A tryptophan sits on a helix in the middle of this binding site, with aliphatic side chains and arginines for neighbours and an acidic patch nearby. It belongs to our target, a polymerase beta nucleotidyltransferase domain-containing protein from the bacterial candidate phyla.

The target sequence: MSKADVKKIVKKYAKNLHKSDFPFSAIYLFGSHVTGKARKWSDIDVAVISNKLKGNKEKNILRLWQLRRDIDTRIEPLGFTVREFQNDEDPMVYEIRKTGIRIM

The starting design, an 86-residue minibinder: MTLLEKIKEAIKKLAKIYREGINPEERAEKVIEELVKAAVKEFDTLDAYLAHMAQLKRHSAPFFDLVFKYAKKGAKIVEKREKARQ

This is the structural model for those sequences.
């Protein structure tokens, strides 16, 4: 699966979030599909930046996982509030900011 | 204790294991395996299981591959059980 194909899948996921009343500030693709190390069954790692995650975090994270089902079950969302995503000392945030691709 | 709180405790244990550097993969494997067993028992749906295990993944940087390995094993168990209940 090409990087362009993965970007298309992530854009569809983003549109589904929007349609389903899940607001977000940004969506990033990161991990193996960005670094070129992807394998046949590799996950599609997606960072969803959204202040909806300030409240009802457990429920809203579950919602992110539910909303991938009709798009592609290889999508693995990680949720961040805007404040969390500004923390460069978080190794995951640093990796996403350094190597990730902003899709939305 | 919520599962999110259990995940936070596991992350603290993993950080300590990494700092100590004594048999880190073996010790981390025990922590991860125990958390996965608890998560498998707690969740009736695959999505709920995966969403909660993703929080461990997010914070497990030195042990990411081990978390991925055991989370996938648990996912198979939860998925089979969810299908059987339908």
């Amino acid at each position: 699966m090409s990087k362009a194909d993965v970007k298309k899948i992530v854009k569809k996921y983003a549109k589904n979030l929007h349609k389903s009343d899940f607001p977000f500030s940004a969506i990033y693709l990161f991990g193996s599909h960005v670094t070129g190390k992807a394998r046949k069954w590799s996950d599609i790692d997606v960072a969803v930046i959204s202040n909806k995650l300030k409240g009802n975090k457990e429920k809203n994270i579950l919602r992110l996982w539910q909303l991938r089902r009709d798009i592609d079950t290889r999508i693995e969302p990680l949720g961040f509030t805007v404040r969390e995503f500004q923390n460069d000392e978080d190794p995951m945030v640093y990796e996403i900011r350094k190597t990730g691709i902003r899709i939305m | 204790m919520t599962l999110l709180e259990k995940i936070k405790e596991a992350i603290k244990k993993l950080a300590k294991i990494y700092r100590e550097g004594i048999n880190p993969e073996e010790r981390a494997e025990k922590v991860i395996e125990e958390l996965v067993k608890a998560a498998v028992k707690e969740f009736d749906t695959l999505d709920a299981y995966l969403a909660h295990m993703a929080q461990l993944k997010r914070h497990s940087a030195p042990f990411f591959d081990l978390v991925f390995k055991y989370a996938k094993k648990g996912a198979k168990i939860v998925e089979k059980r969810e299908k059987a209940r339908q």

Every structure here is a computed model, and every effect on binding is predicted from those models rather than measured.

The binder docks mainly through helix 3, where Leu50, Ala51 and Ala54 surround the target's Trp65, while Asp47, Lys57 and Arg58 form salt bridges. Each mutant is built on, and compared with, the best design so far, which we call the reference.

Swapping in A51L is predicted to leave the binder with a far weaker hold on the target. Ala51 fits against the target's Ile61 and Trp65, and with leucine there the model finds no reliable docking arrangement. The larger side chain probably crowds the two helices.

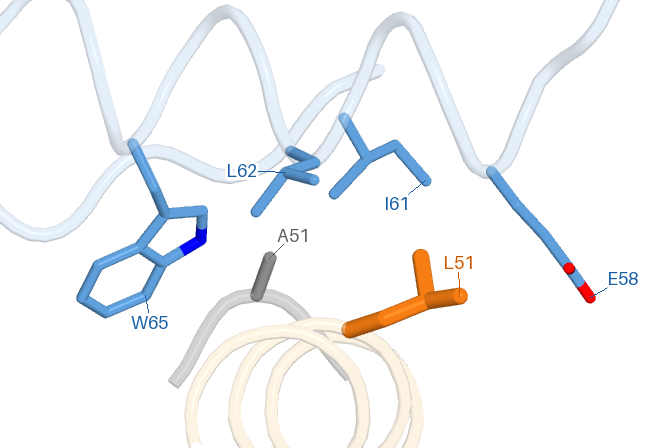
A51L beside the target's Glu58, Ile61, Leu62 and Trp65, with the old side chain gray, the new one orange and target residues blue. Here and below, any dashes link polar atoms that lie close in one sampled model; a bond that most other predictions lack is treated as absent in the text.

The modelled interaction of the E82D mutant loses strength against the reference. Glu82, on binder helix 4, only grazes the target's Arg69, and the mutant's placement is uncertain. Aspartate keeps the charge with less reach, though so faint a contact hardly explains the loss.

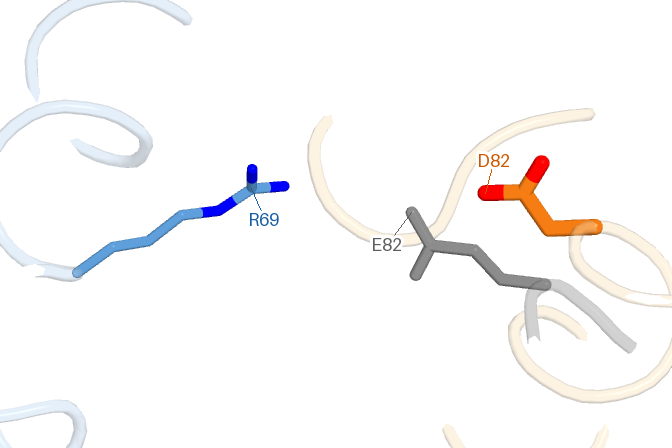
E82D near the target's Arg69.

All told, the H52S mutant is expected to bind about as well as the reference. His52 on helix 3 hydrogen-bonds to the target's Glu58, whereas serine finds no lasting partner. That bond seems dispensable, but with nothing gained, histidine stays.

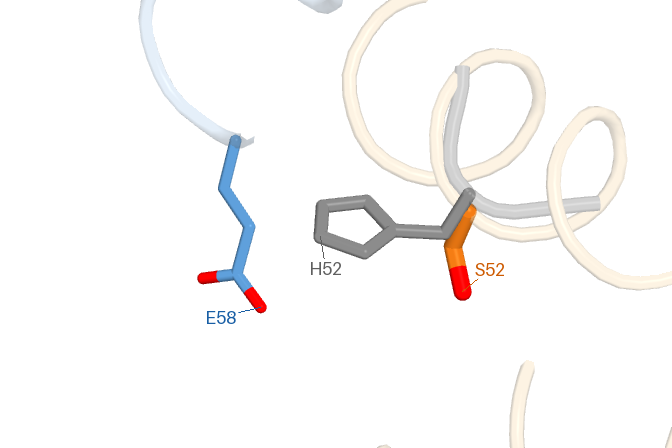
H52S near the target's Glu58.

Swapping in D47V and A51L together gives a weaker predicted binder, with no dependable pose. Asp47 lies against the target's Gln66 and pairs with Arg68 and Arg69, salt bridges that valine cannot make. The loss is milder than with A51L alone, which the contacts do not explain.

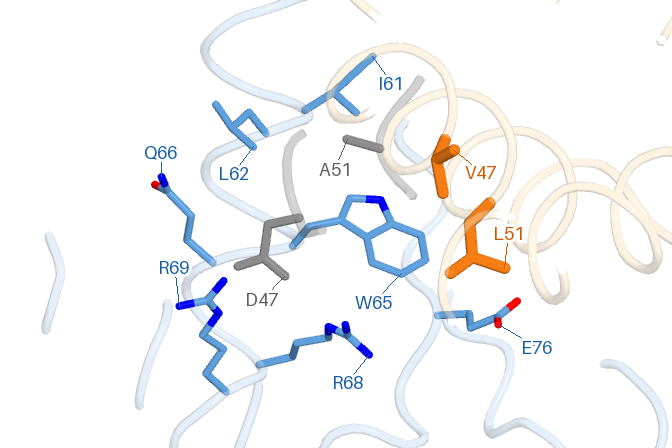
D47V and A51L laid onto the reference pose, with the target's Ile61, Trp65, Arg68 and Arg69.

The interaction made by the D47E mutant is computed to lose strength. Glutamate offers the target's arginines the same charge, yet the docking becomes uncertain. Its extra carbon may put the carboxylate out of position.

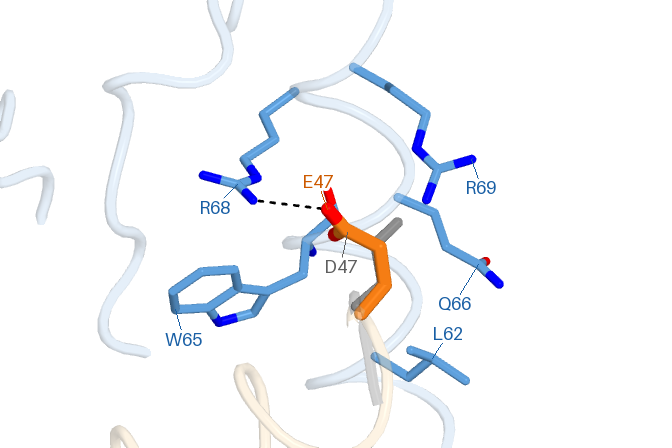
D47E among the target's Gln66, Arg68 and Arg69.

Overall, the A54S mutant is predicted to bind far more strongly, and it becomes the reference. Serine rests on the target's Trp65 just as alanine does, so the contacts alone do not explain the gain. Plausibly, its hydroxyl adds a polar partner for the indole at little cost in bulk.

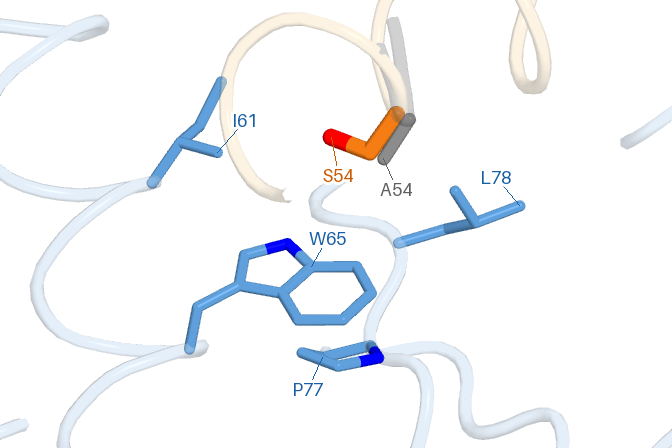
A54S with the target's Ile61, Trp65, Pro77 and Leu78.

Introducing D47W and L50E is expected to leave the binder far weaker, and no clear pose emerges. Tryptophan gives up Asp47's salt bridge to the target's Arg69, while glutamate puts a charge where Leu50 leans on Trp65. Either could be responsible.

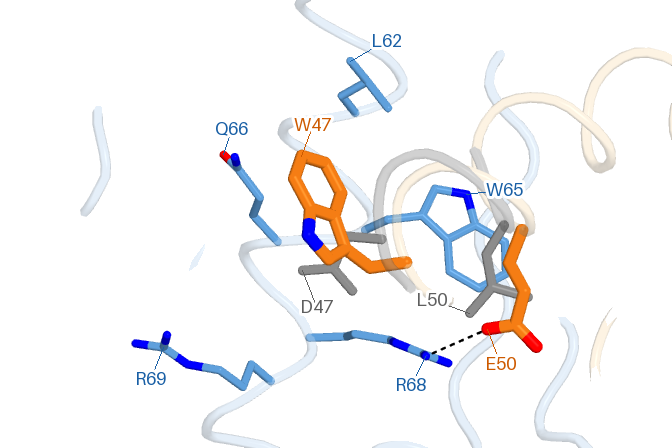
D47W and L50E facing the target's Trp65, Gln66, Arg68 and Arg69.

With A51L and E82Q, the modelled interaction loses strength against the reference. Leu51 keeps alanine's contacts with the target's Ile61, Leu62 and Trp65, but Gln82 drops the salt bridge that Glu82 now makes with Arg69. The binder also shifts: its Lys57 loses the target's Asp45, and its Arg58 leaves Phe80 and Asp90 for Leu78. Leucine's bulk may drive the shift, though this mutant cannot separate the two substitutions.

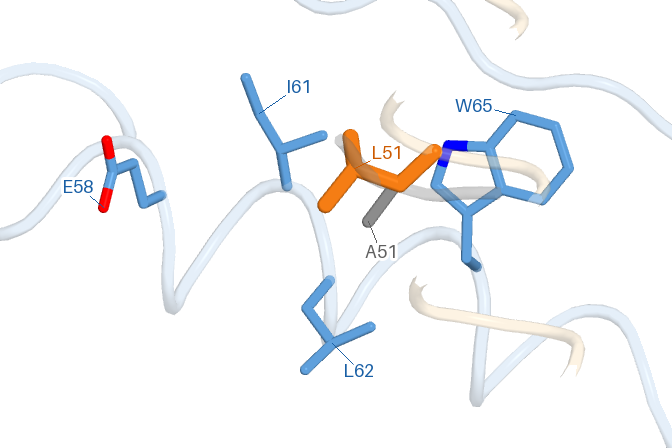
A51L against the target's Ile61, Leu62 and Trp65.

All told, the R58L mutant is predicted to bind far more weakly. Arg58 on helix 3 both lies against the target's Phe80 and pairs with Asp90. Leucine is shorter and uncharged, which likely explains why the mutant has no settled position.

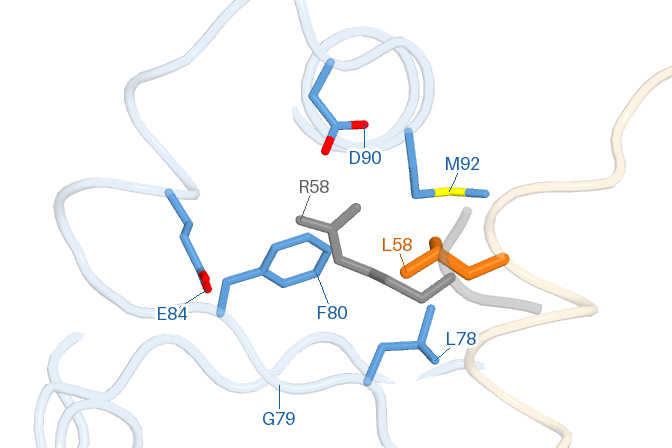
R58L near the target's Leu78, Phe80 and Asp90.

Swapping in L50V and F68Y makes for far weaker computed binding and an unreliable pose. Valine shortens the side chain that meets the target's Trp65, and tyrosine adds a hydroxyl to the helix 4 ring that touches the target's Asp43. The pair alone cannot tell us which matters.

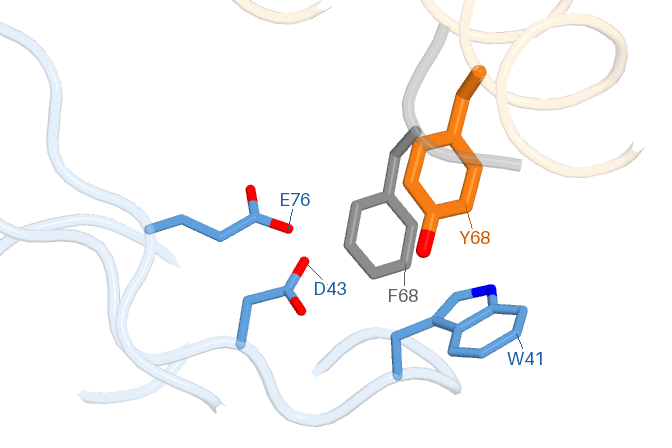
F68Y beside the target's Trp41, Asp43 and Glu76.

The modelled interaction of the L50V mutant loses a great deal of strength, so valine suffices for a loss like the previous one. Again the docking is unresolved. Valine branches right next to the backbone, which may both strain the helix and fit poorly against the target's Trp65.

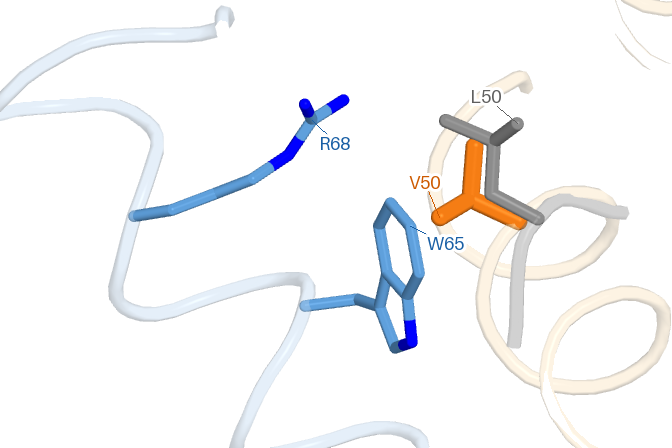
L50V laid onto the reference pose, with the target's Trp65 and Arg68.

Overall, the D47Y mutant is expected to bind far more weakly. A bulky neutral ring replaces the carboxylate that pairs with the target's Arg69, and the model cannot place the binder with confidence. Every substitution tried here is consistent with a preference for a short acid.

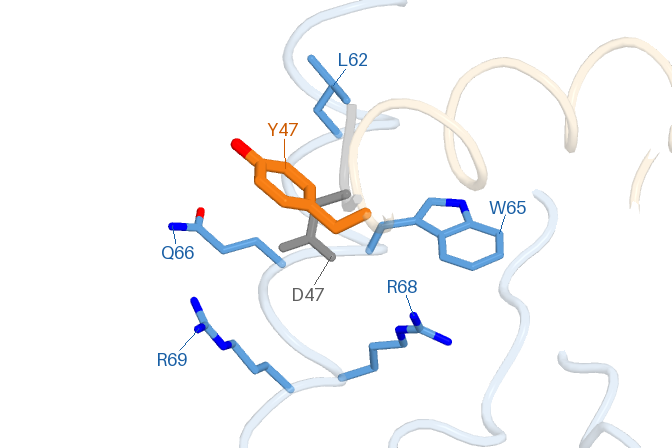
D47Y with the target's Gln66, Arg68 and Arg69.

Introducing S54P and K72E is predicted to leave the binder far weaker, without a trustworthy pose. Proline probably distorts helix 3 where Ser54 meets the target's Trp65. On helix 4, glutamate reverses the charge of a lysine that pairs with the target's Asp43, so both substitutions are suspect.

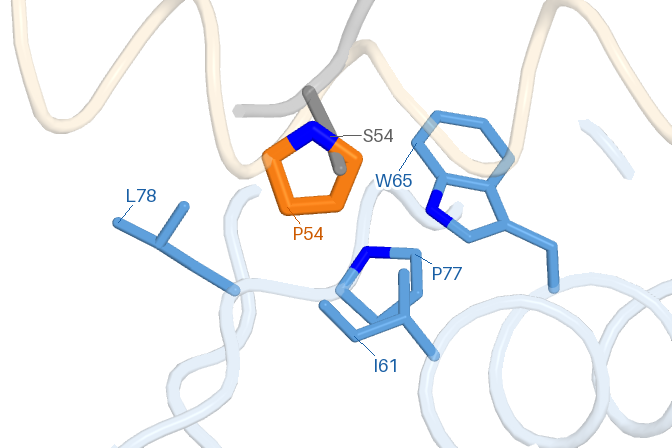
S54P near the target's Ile61, Trp65, Pro77 and Leu78.

With L46K and L50V, the computed interaction falls far below the reference, and the docking is in doubt. Leu46 on helix 3 only brushes the target's Arg68, and lysine would bring a like charge near it. But L50V is already very costly alone, so lysine's share is unknown.

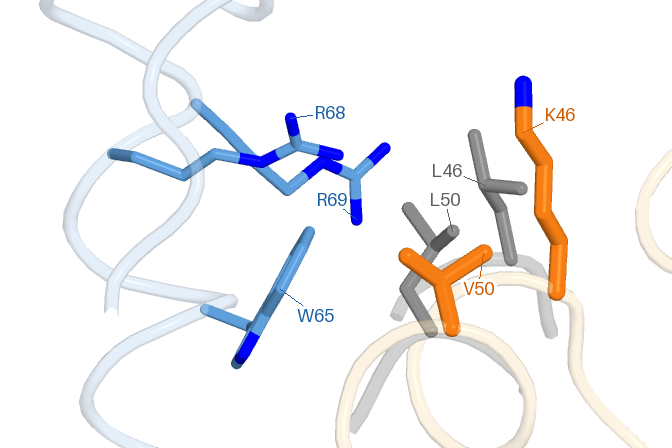
L46K and L50V beside the target's Trp65, Arg68 and Arg69.

All told, the mutant carrying A48T and L50N is predicted to bind more strongly, and both substitutions join the reference. Thr48 on helix 3 skims the target's Leu62 as alanine does, Asn50 keeps the contact with Trp65, and the binder's Asp47 loses its packing against Arg69. None of this explains the gain or assigns the credit. Asparagine does branch at the same carbon as leucine, so shape may matter more than hydrophobicity at position 50.

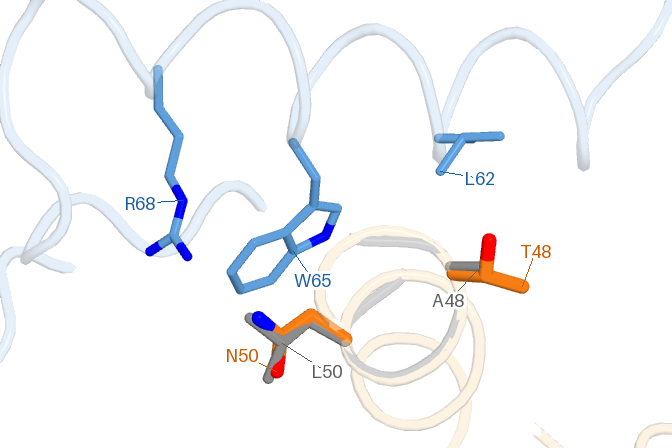
A48T and L50N with the target's Leu62, Trp65 and Arg68.

Swapping in F64V is expected to leave an about equally good binder. Phe64 on helix 4 rests on the target's Phe30 and Met92, while valine just reaches Met92. The binder's Phe68 also loses touch with Asp43, and its Lys72 with Glu76. These contacts apparently add little, and the reference keeps phenylalanine.

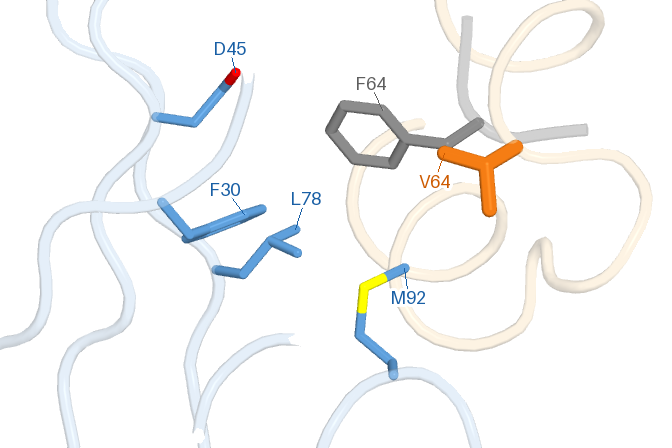
F64V near the target's Phe30, Asp45, Leu78 and Met92.

The modelled interaction of the F68K mutant gains a great deal of strength, making it the new reference. The binder's Phe68 holds a neutral ring against the target's acidic Asp43 and Glu76. Lysine still lies along Asp43 and adds salt bridges to both Asp43 and Asp45, so matching the patch's charge is the likely source of the gain.

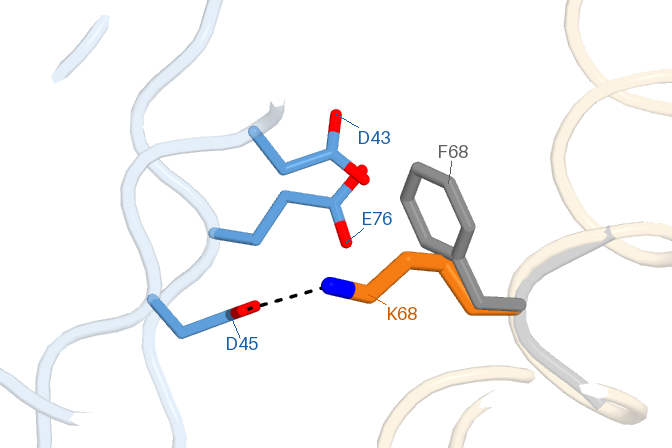
F68K facing the target's Asp43, Asp45 and Glu76.

Overall, the Q55M mutant is predicted to bind much as the reference does. Methionine on helix 3 keeps glutamine's contact with the target's Ile61 and adds one with Glu58. The extra contact brings no clear benefit, so Gln55 stays.

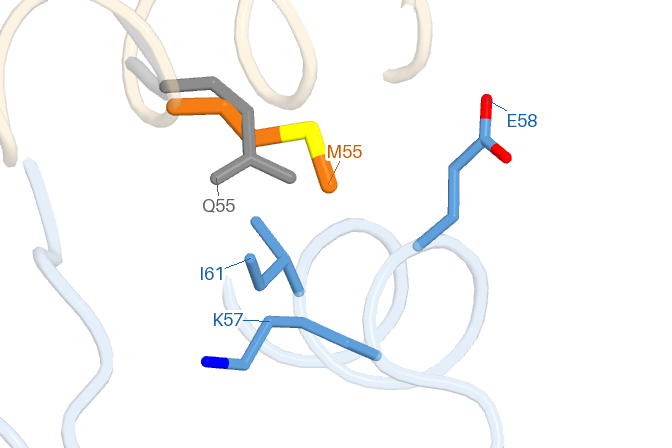
Q55M beside the target's Lys57, Glu58 and Ile61.

Swapping in K68E is computed to leave the binder far weaker. Lysine's salt bridges give way to a negative charge close to the target's Asp43, Asp45 and Glu76. Electrostatics would explain the whole order at this position: positive is best, neutral next, and negative presumably repelled.

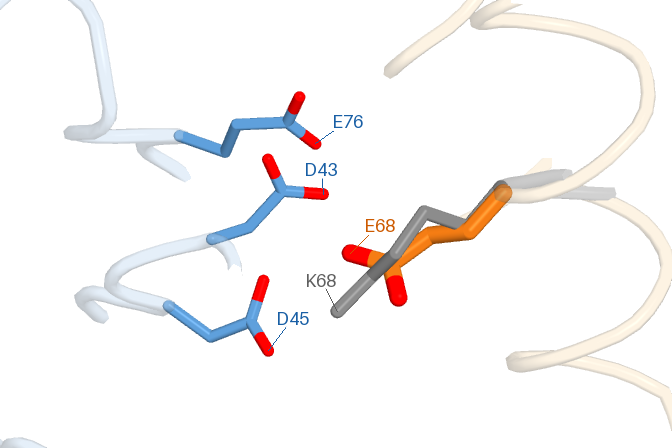
K68E facing the target's Asp43, Asp45 and Glu76.

The best design of the series carries A48T, L50N, A54S and F68K. It has a confidently modelled interface and is predicted to bind far more strongly than the start.

Its sequence: MTLLEKIKEAIKKLAKIYREGINPEERAEKVIEELVKAAVKEFDTLDTYNAHMSQLKRHSAPFFDLVKKYAKKGAKIVEKREKARQ

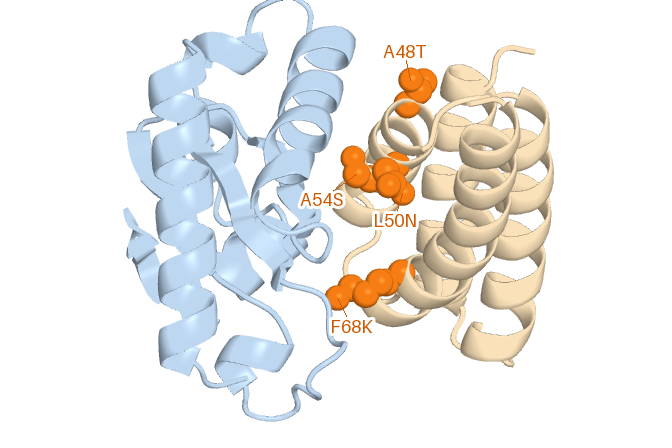
The final complex, with the target pale blue, the binder pale orange and the side chains that differ from the start as orange spheres.

So what does this target want? Around its Trp65, the predictions favor a close fit from binder helix 3: alanine at 51 and serine at 54, which hydrogen-bonds to the tryptophan in the final model. Position 50 takes leucine or, better, asparagine together with Thr48. Beyond that centre, they favor complementary charges, with a short acid at 47 for the target's Arg69, arginine at 58 for Phe80 and Asp90, and lysine at 68 for Asp43 and Asp45. The binder's Lys57 and Lys72 pair with the same acidic region, though neither is tested alone.

Binder positions 52, 55 and 64 tolerate the substitutions tried. The predictions argue against extra bulk at 47 or 51, valine at 50, a neutral side chain in place of Arg58, probably proline at 54, and negative charge facing the target's acidic patch.